A leucine in a loop of the target, an energy transducer TonB family protein from Pseudomonadota, lies at the centre of the binding site, where both chains of an antibody Fv surround it with nonpolar side chains. All structures and binding effects described here are predictions, and none of the antibodies has been made or assayed.

Target sequence: MVKIQIRLLVGLDGQVESVEILNNKIPDLGFKEEAVKAIKKMTFKPIIYQGQNIKMYFKKTVIFQY

Starting Fv: VH: QVQLVQSGAEVKKPGSSVKVSCKASGGASVRGPLSWVRQAPGQGLEWMGWIVSFLGKKNYAQKFQGRVIITADESSNTAYMELNSLKSEDTAVYYCAKWGLDPISDDDDNFIAAFDIWGQGTMVTVSS VL: DIVLTQTPLSLPVSLGDQASISCRSSQSLLDSDGDDFLHWYLQKPGQSPKLLIYKVSNRYSGVPDRFSGSGSGTDFTLKISRVEAEDLGVYFCSQFSSSGRVTFGAGTKLELK

Here is the predicted structure of the unmutated complex.
């Protein structure tokens, strides 16, 4: 299996605003591109802190099994 | 045990095509990354291209663009390399090879970015 | 494409000698995470290539500790501390570029004097 580690920024509306690959130790066989595509399609509930929407960074691992 | 077993030697005429098969077994899958590498007699190794079947992605060396077709049949766990418009300089041993991933390694360092499994090679001779 | 230049192309030795093989890359192989994707293979006569060293310095399973790899960026070295008869053959360095393309050095033939 191939693991791509990602940091993403969830914006005020719960949409993914940015995606950063944290570990670039996999050769360029298309896994990183597919991982970014998958993360960009995600949506989240808006994050609320003390009654207000906030932005927040999250870490996720995208796993490819073949 | 993990193996890549290739089809037998072939003798071809110039202008024809050859299709070499590479069957994976012992836990190896042609769904994952698989590459073809050739070696002319007395010469070095020459990468031809790779396929990642489950992502629908391929990459060919510039020298072989337009002449090589790399495919995978997941139902038979067999990859193929077809080389068209054969010339005498295409006489070589053709290898299939797979990149390794170390399933025992910790997390993000489990990657072996090198060919750890090679087929036995297939001699293709192009002569008139 | 990245060109790998191996020196020497032929390396005559006596058994028990130390051997050193160089691989120089036309471009730095160091990626943003500090990893070099530079590998070494041995091809014995009549056999398929076999992996010796991956990512510069990591010995593949079953490779004796007399083999070591070193280097960074553009300059890489494979060393054999005491050559044995089973070590004879052709050594290739190889890389996997960010463009998704593989290249090999021309090979170094390790042979008896």
């Amino acid at each position: 299996m191939v693991k791509i580690q990602i940091r993403l920024l969830v914006g005020l509306d719960g949409q993914v605003e940015s995606v950063e690959i944290l570990n670039n130790k996999i050769p360029d066989l298309g896994f990183k591109e597919e991982a970014v595509k998958a993360i960009k399609k995600m949506t989240f509930k808006p994050i609320i802190y003390q009654g207000q929407n906030i932005k927040m960074y999250f870490k996720k691992t995208v796993i490819f099994q073949y | 045990q993990v193996q890549l077993v290739q089809s037998g030697a072939e003798v071809k005429k110039p202008g024809s095509s050859v299709k070499v098969s590479c069957k994976a077994s012992g836990g190896a899958s042609v769904r994952g990354p698989l590459s073809w590498v050739r070696q002319a007699p007395g010469q070095g190794l020459e990468w031809m291209g790779w396929i990642v079947s489950f992502l629908g992605k391929k990459n060919y060396a510039q020298k072989f663009q337009g002449r090589v077709i790399i495919t995978a049949d997941e139902s038979s766990n067999t990859a193929y390399m077809e080389l068209n418009s054969l010339k005498s300089e295409d006489t070589a041993v053709y290898y299939c090879a797979k990149w390794g991933l170390d399933p025992i390694s910790d997390d993000d360092d489990n990657f072996i970015a090198a060919f750890d499994i090679w087929g036995q090679g297939t001699m293709v001779t192009v002569s008139s | 494409d990245i060109v790998l230049t191996q020196t020497p192309l032929s390396l005559p030795v006596s058994l028990g000698d130390q051997a050193s093989i160089s691989c120089r890359s036309s471009q730095s192989l160091l990626d943003s995470d500090g990893d070099d994707f530079l590998h070494w293979y041995l091809q014995k006569p009549g056999q398929s290539p076999k992996l010796l060293i991956y990512k510069v310095s990591n010995r593949y399973s079953g490779v004796p500790d007399r083999f070591s790899g070193s280097g960074s960026g553009t300059d890489f070295t494979l060393k054999i501390s005491r050559v044995e008869a089973e070590d004879l053959g052709v050594y290739f360095c190889s890389q996997f570029s960010s463009s998704g393309r593989v290249t090999f050095g021309a090979g170094t033939k390790l042979e008896l004097k």

Heavy- and light-chain residues carry the prefixes H: and L: and are numbered sequentially along each chain. Target residues, such as that leucine, L29, have no prefix. Each trial edits the template, the best design so far, beginning with the starting Fv.

## Trial 1: L:F96K

L:F96K puts a lysine in CDR-L3, where the phenylalanine rests against P27 and L29. Predicted binding is weaker, and the template stands. The complex cannot be modelled reliably, but a charged amine is probably a poor partner for these nonpolar side chains.

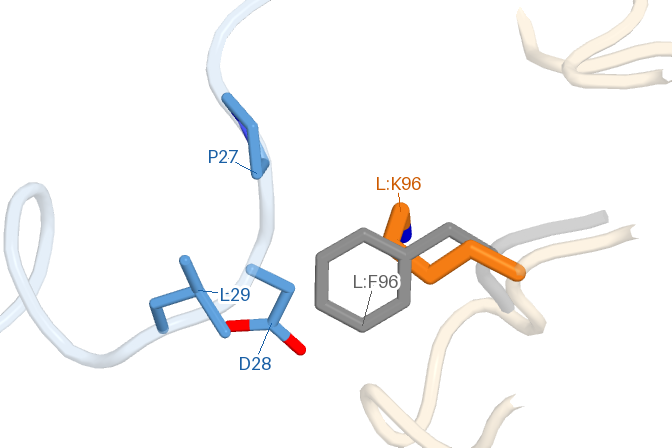
L:F96K beside P27, D28 and L29, with the old side chain in gray, the new one in orange and target residues in blue. These views use one predicted model apiece and draw its polar contacts as dashes; only those that persist from model to model count as bonds in the text.

## Trial 2: H:L55G

H:L55G removes a CDR-H2 side chain that fits against G30, F31, E34 and F64. Predicted affinity falls sharply, and the edit is dropped. No dependable structure emerges. Glycine likely leaves a gap where the leucine covers a target helix and strand, and may also loosen the loop.

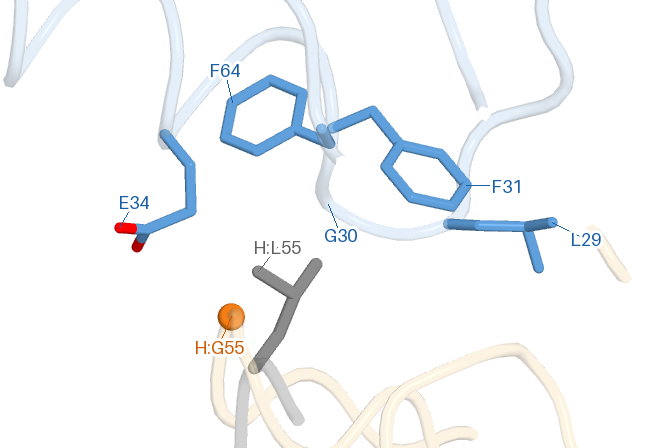
H:L55G with L29, G30, F31, E34 and F64.

## Trial 3: H:P33I, H:D108S

H:P33I replaces a CDR-H1 proline lying against L29, F31 and Y66, while H:D108S replaces a CDR-H3 aspartate hydrogen-bonded to N23. The pair underperforms in silico and is discarded. Its binding geometry is uncertain. Either a poorer fit in the nonpolar patch or a lost polar contact could be responsible.

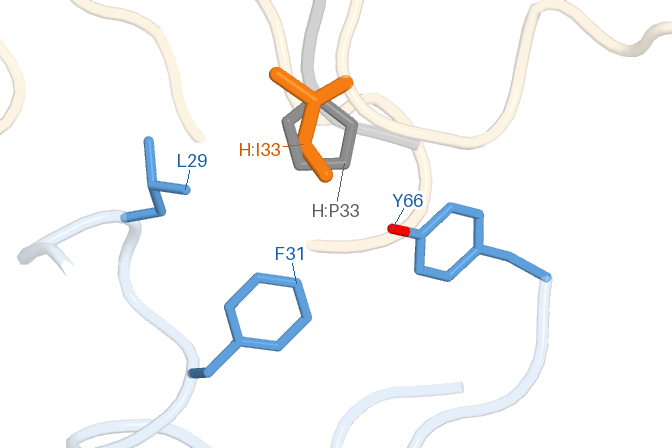
H:P33I with L29, F31 and Y66.

## Trial 4: H:F54I, L:D33N

H:F54I exchanges a CDR-H2 ring touching F31, F64 and Y66 for a smaller, branched side chain. L:D33N neutralizes a CDR-L1 aspartate that grazes N24 and K25. Predicted binding is stronger, and both edits enter the template.

H:I54 keeps all three aromatic partners, and L:N33 settles against N24 and K25, hydrogen-bonding to the N24 backbone. H:V52 also reaches F31, and H:R31 bonds to the backbone of Q65. Isoleucine may let the heavy chain seat more closely, but its share cannot be separated from that of the amide.

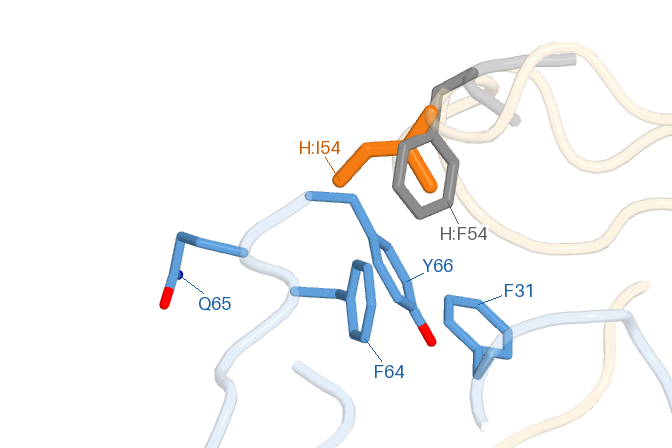
H:F54I with F31, F64, Q65 and Y66.

## Trial 5: L:S32E

L:S32E introduces a longer, acidic residue for a CDR-L1 serine that hydrogen-bonds to N24. The edit is predicted to be harmless, and is not adopted. The glutamate only brushes N24, and L:N33 loses its packing against K25, suggesting that these peripheral contacts contribute little.

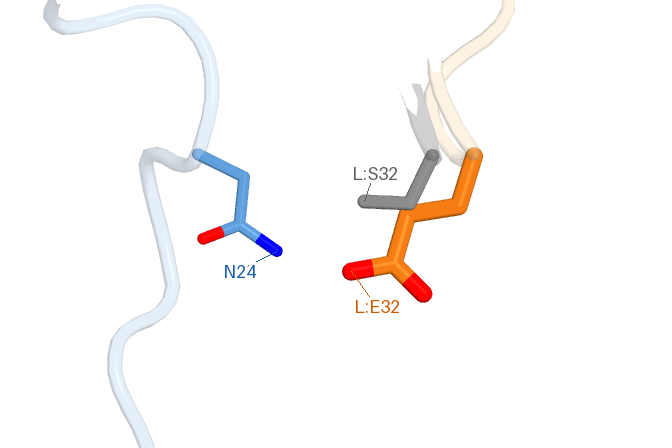
L:S32E with N24.

## Trial 6: H:L55W, L:G100S

H:L55W enlarges the residue facing G30, F31, E34 and F64, and L:G100S adds a side chain to a CDR-L3 glycine in slight contact with D28. Predicted binding is much weaker, so neither is kept.

The tryptophan meets the same partners, and the serine hydrogen-bonds to both the backbone and side chain of D28. However, H:V52 and H:I54 lose F31, and H:R31 loses its bond to Q65. The bulky indole plausibly wedges its neighbours away, although the serine could also contribute.

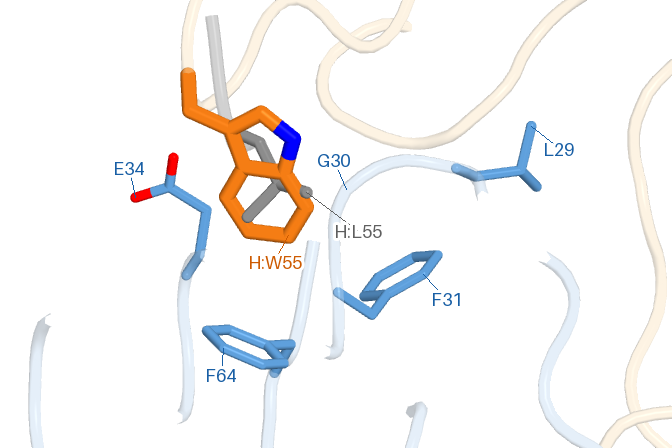
H:L55W with L29, G30, F31, E34 and F64.

## Trial 7: H:G32S, H:V52I, H:D108R

H:G32S alters a CDR-H1 glycine that skims Y66, and H:V52I enlarges a CDR-H2 valine set against L29 and F31. H:D108R reverses the charge of a residue now bonded to Q5 and touching N23. The variant underperforms by a wide margin in silico and is set aside. With no trustworthy model, crowding near F31 and Y66 or repulsion from nearby target lysines can only be suggested.

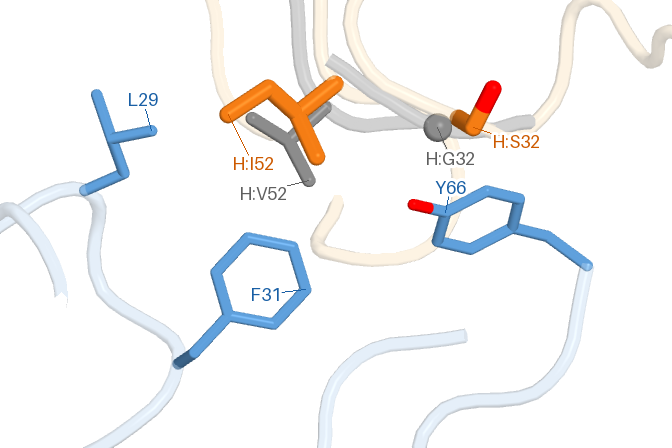
H:V52I and H:G32S with L29, F31 and Y66.

## Trial 8: H:G32H, L:F96R

H:G32H places a ring at the glycine near Y66, and L:F96R substitutes arginine for the phenylalanine on P27 and L29. Predicted affinity falls steeply, leaving the template unchanged. The new contacts are unresolved. The result fits the earlier response to a positive charge at L:96, though H:32 may also lack room for a side chain.

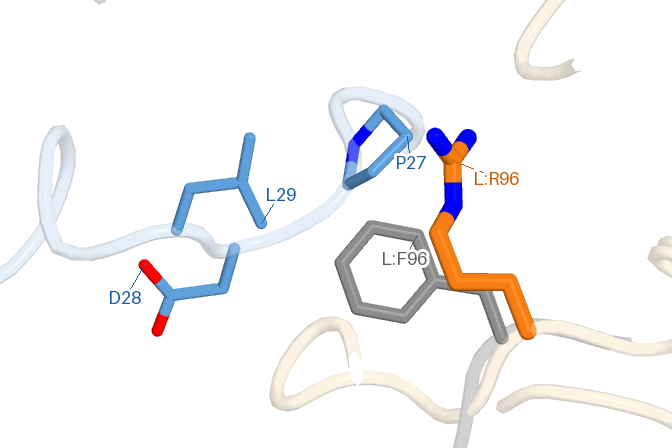
L:F96R with P27, D28 and L29.

## Trial 9: H:F111Y

H:F111Y adds a hydroxyl to a CDR-H3 ring that lies on I26 and P27. The edit is predicted to be helpful and joins the template.

The tyrosine stays on I26 and hydrogen-bonds to the backbone of K3, in a target strand. It gives up P27, and L:N33 loses its N24 backbone bond and its packing on K25. The likely benefit is a ring that combines nonpolar packing with a polar anchor.

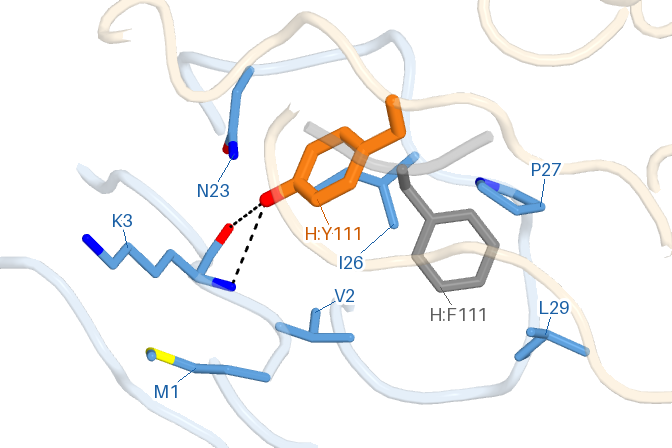
H:F111Y with nearby target residues, including K3, I26 and P27.

## Trial 10: H:I104V, L:L30V, L:N33D

H:I104V in CDR-H3 and L:L30V in CDR-L1 shorten residues with no persistent target contact. L:N33D restores the aspartate at a position now just brushing N24. Predicted binding is about the same, and the template stands.

Both valines stay clear of the target, and L:D33 grazes N24 and K25. K25 shifts its packing from L:D35 to L:D36, forming a salt bridge there. This edge appears able to trade one partner for another.

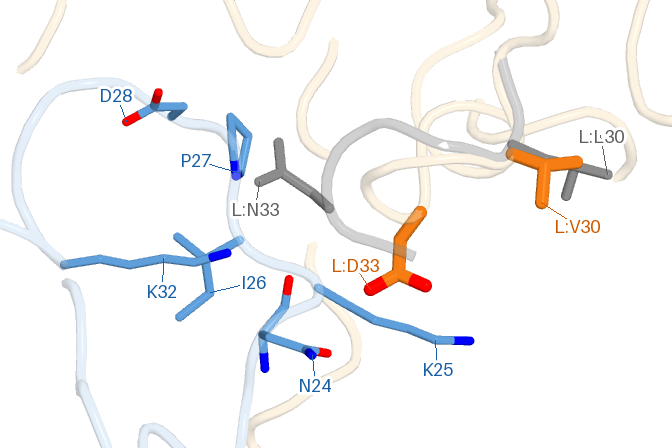
L:N33D and L:L30V with the target loop from N24 to D28, and K32.

## Trial 11: H:N110D, H:A114G

H:N110D and H:A114G change two CDR-H3 residues that do not consistently reach the target. Predicted affinity holds roughly level, and neither is retained. H:D110 now touches K25, while H:G114 remains out of contact. Another acid may add little beside a lysine that already has acidic neighbours.

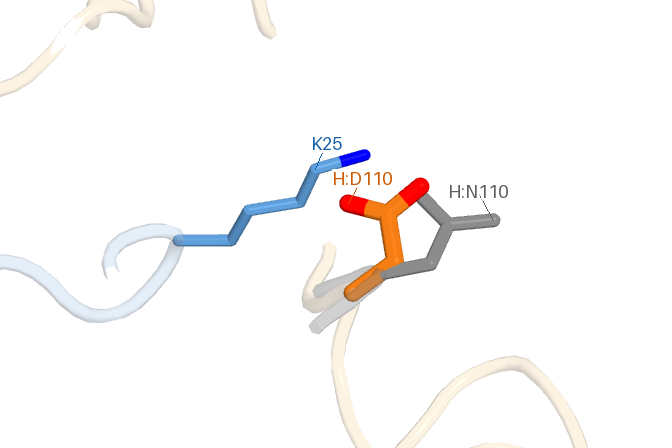
H:N110D with K25.

## Trial 12: H:D109F, H:Y111H, L:N33S

H:D109F replaces a CDR-H3 aspartate lying against N23 and K25. H:Y111H replaces the tyrosine that engages I26 and the K3 backbone, and L:N33S shortens the asparagine near N24. The combination is predicted to be harmful and is dropped.

H:F109 spreads over K3, Q5, N23 and T61, and L:S33 still grazes N24. H:H111 keeps I26 but lacks the backbone bond. Losing the tyrosine, or placing a hydrophobic ring on a polar surface, may outweigh the broader contact.

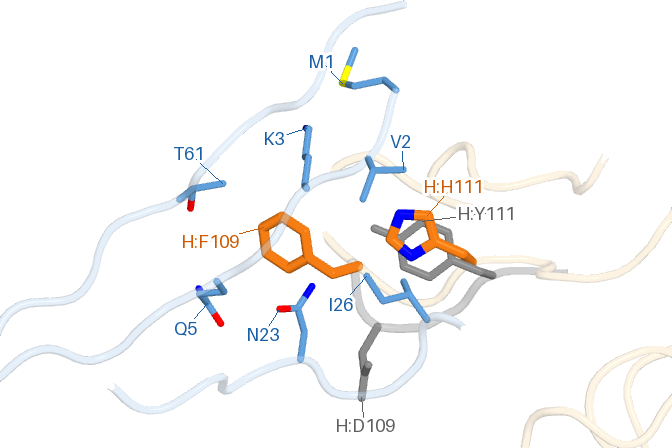
H:Y111H and H:D109F with target residues including K3, Q5, N23, I26 and T61.

## Trial 13: H:R31Y, L:F96L, L:S98E

H:R31Y changes a CDR-H1 arginine now only lightly touching Q65 and Y66. L:F96L removes the ring spanning P27, D28 and L29, and L:S98E puts an acid in place of a serine that skims D28. Predicted affinity falls, and the template is retained.

H:Y31 rests on Y66, and L:E98 stays at the fringe of D28, while L:L96 reaches only P27. Reduced coverage of the target loop is a likely cause, with repulsion from D28 also possible.

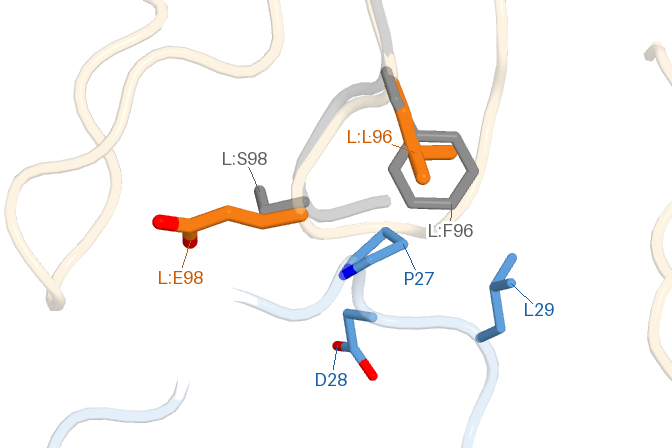
L:F96L and L:S98E with P27, D28 and L29.

## Trial 14: H:Y111F, L:N33D, L:F96W

H:Y111F removes the hydroxyl bonded to the K3 backbone, L:N33D restores the acid near N24, and L:F96W enlarges the ring over P27, D28 and L29. This variant underperforms in silico and is not carried forward.

H:F111 touches P27 instead of I26 and K3, L:D33 meets K25, and L:W96 keeps P27 and L29 but not D28. Reversing the edit of trial 9 could account for the loss, so the effect of tryptophan itself remains unclear.

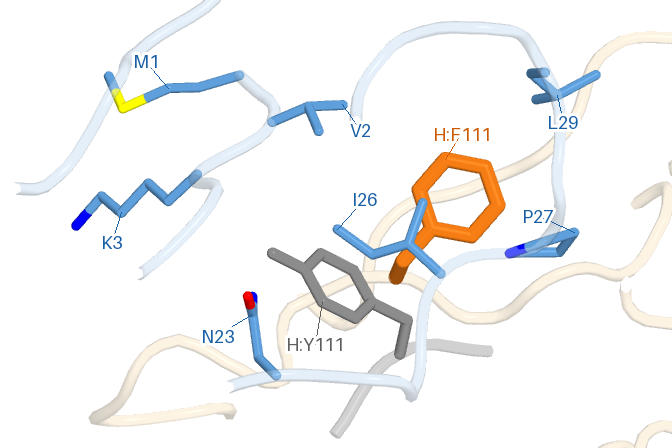
H:Y111F with nearby target residues, including K3, I26 and P27.

## Trial 15: H:V52M, H:L55E

H:V52M lengthens the residue against L29 and F31, and H:L55E introduces an acid where leucine meets G30, F31, E34 and F64. Predicted binding is far weaker, and both are discarded. No reliable pose is obtained. A carboxylate between aromatic rings and E34 would probably be costly, and methionine may add crowding.

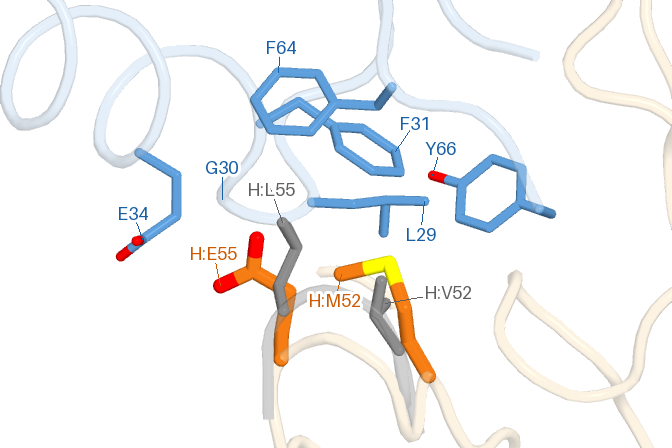
H:L55E and H:V52M with L29, G30, F31, E34, F64 and Y66.

## Trial 16: H:G100N

H:G100N adds an amide side chain to a CDR-H3 glycine without lasting target contact. The edit is predicted to be neutral, and the template stays. The asparagine also makes no regular contact. H:Y111 gains a hydrogen bond to N23 and packing on K25, apparently without net benefit.

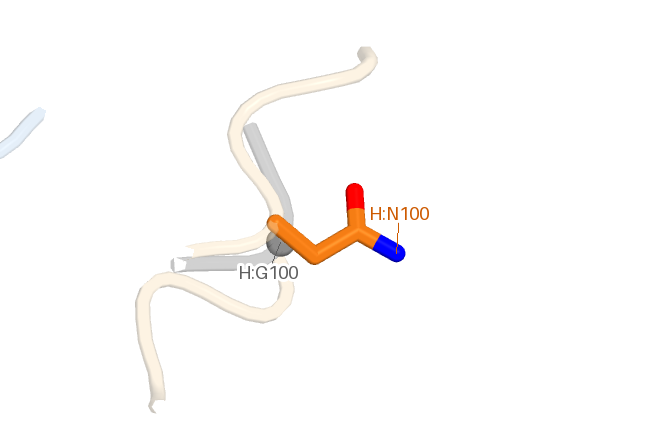
H:G100N, with no target residue close enough to be drawn.

## Trial 17: H:D102E, L:D35N, L:F96L

H:D102E extends a CDR-H3 aspartate bonded to the M1 backbone. L:D35N neutralizes a CDR-L1 aspartate salt-bridged to K25, and L:F96L again removes the ring on P27, D28 and L29. Predicted affinity falls, and the set is rejected.

H:E102 preserves the M1 bond. L:N35 remains against K25, exchanging the salt bridge for a hydrogen bond to the N24 backbone. L:L96 touches P27 and L29 but misses D28. The leucine, shared with trial 13, is a plausible cause, although it is never tested alone.

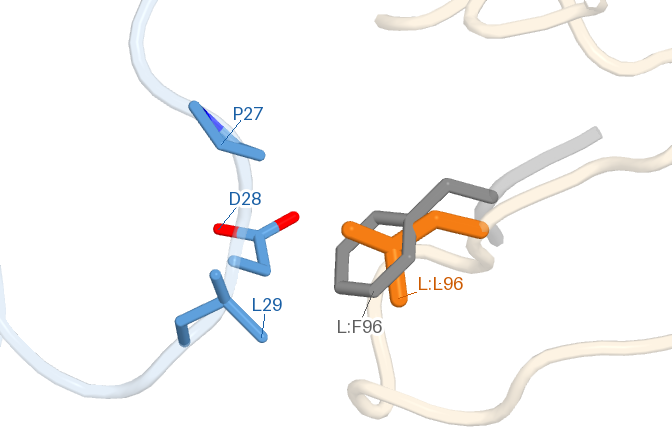
L:F96L with P27, D28 and L29.

## Trial 18: H:G100N, L:D35N, L:D36T

H:G100N and L:D36T alter residues that have no regular target contact, while L:D35N removes the charge paired with K25. The variant outperforms the template in silico, and all three edits are adopted.

L:N35 again bonds to the N24 backbone and lies against K25, whereas H:N100 and L:T36 stay off the target. H:Y111 gains K25 but loses its K3 bond, and L:F37 leaves K25. Since H:G100N alone is neutral, the CDR-L1 pair probably contributes, perhaps through the backbone bond and a less crowded cluster of negative charges. The three edits may also act together.

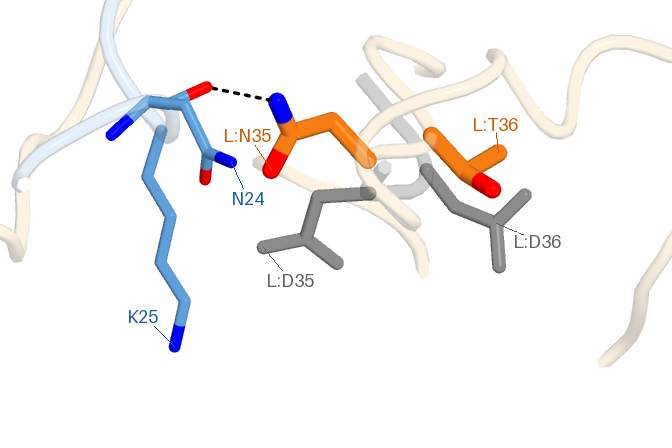
L:D35N and L:D36T with N24 and K25.

## The resulting design

The best design is that of trial 18, carrying H:F54I, H:G100N, H:F111Y, L:D33N, L:D35N and L:D36T. Its predicted binding is much stronger than that of the starting Fv, and its interface is modelled with moderate confidence.

Final Fv: VH: QVQLVQSGAEVKKPGSSVKVSCKASGGASVRGPLSWVRQAPGQGLEWMGWIVSILGKKNYAQKFQGRVIITADESSNTAYMELNSLKSEDTAVYYCAKWNLDPISDDDDNYIAAFDIWGQGTMVTVSS VL: DIVLTQTPLSLPVSLGDQASISCRSSQSLLDSNGNTFLHWYLQKPGQSPKLLIYKVSNRYSGVPDRFSGSGSGTDFTLKISRVEAEDLGVYFCSQFSSSGRVTFGAGTKLELK

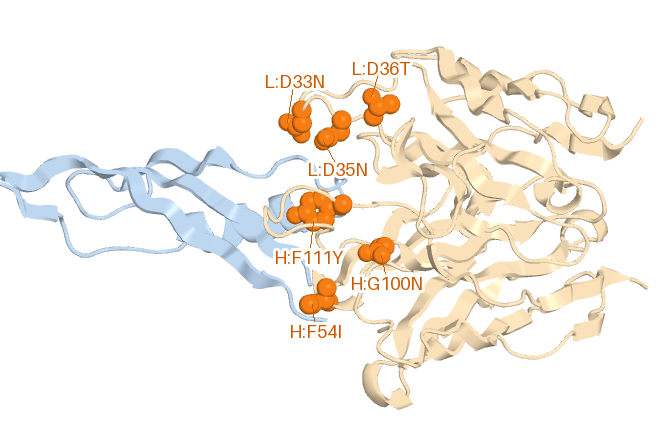
The final complex, with the target in pale blue, the Fv in pale orange and side chains that differ from the start as orange spheres.

## What the predictions favor

The predictions favor a closely fitted nonpolar core. H:P33, H:W50, H:W99 and L:F96 enclose L29, while H:V52, H:I54 and H:L55 join H:P33 over the aromatic patch of F31, F64 and Y66. Medium-sized aliphatic side chains suit this patch, particularly leucine at H:55. Phenylalanine is preferred at L:96, where every variant carrying a replacement has weaker predicted binding, though only lysine is tested alone.

Around the core, the favored designs offer polar groups to the target backbone: L:N35 to N24, H:R31 to Q65, H:D102 to M1 and H:D109 to K25. Tyrosine is preferred at H:111, although its bond to K3 does not persist in the final model. H:K57 pairs with E33 and E34, and H:D108 with K3, but the value of these salt bridges is not isolated.

The predictions argue against a positive charge at L:96 and against removing the side chain at H:55. Combined edits also caution against bulk or an acid at H:55 and larger residues at H:32 and H:52. The rim near N24 and K25 is more tolerant, and neutral hydrogen-bonding side chains in CDR-L1 are a promising choice there.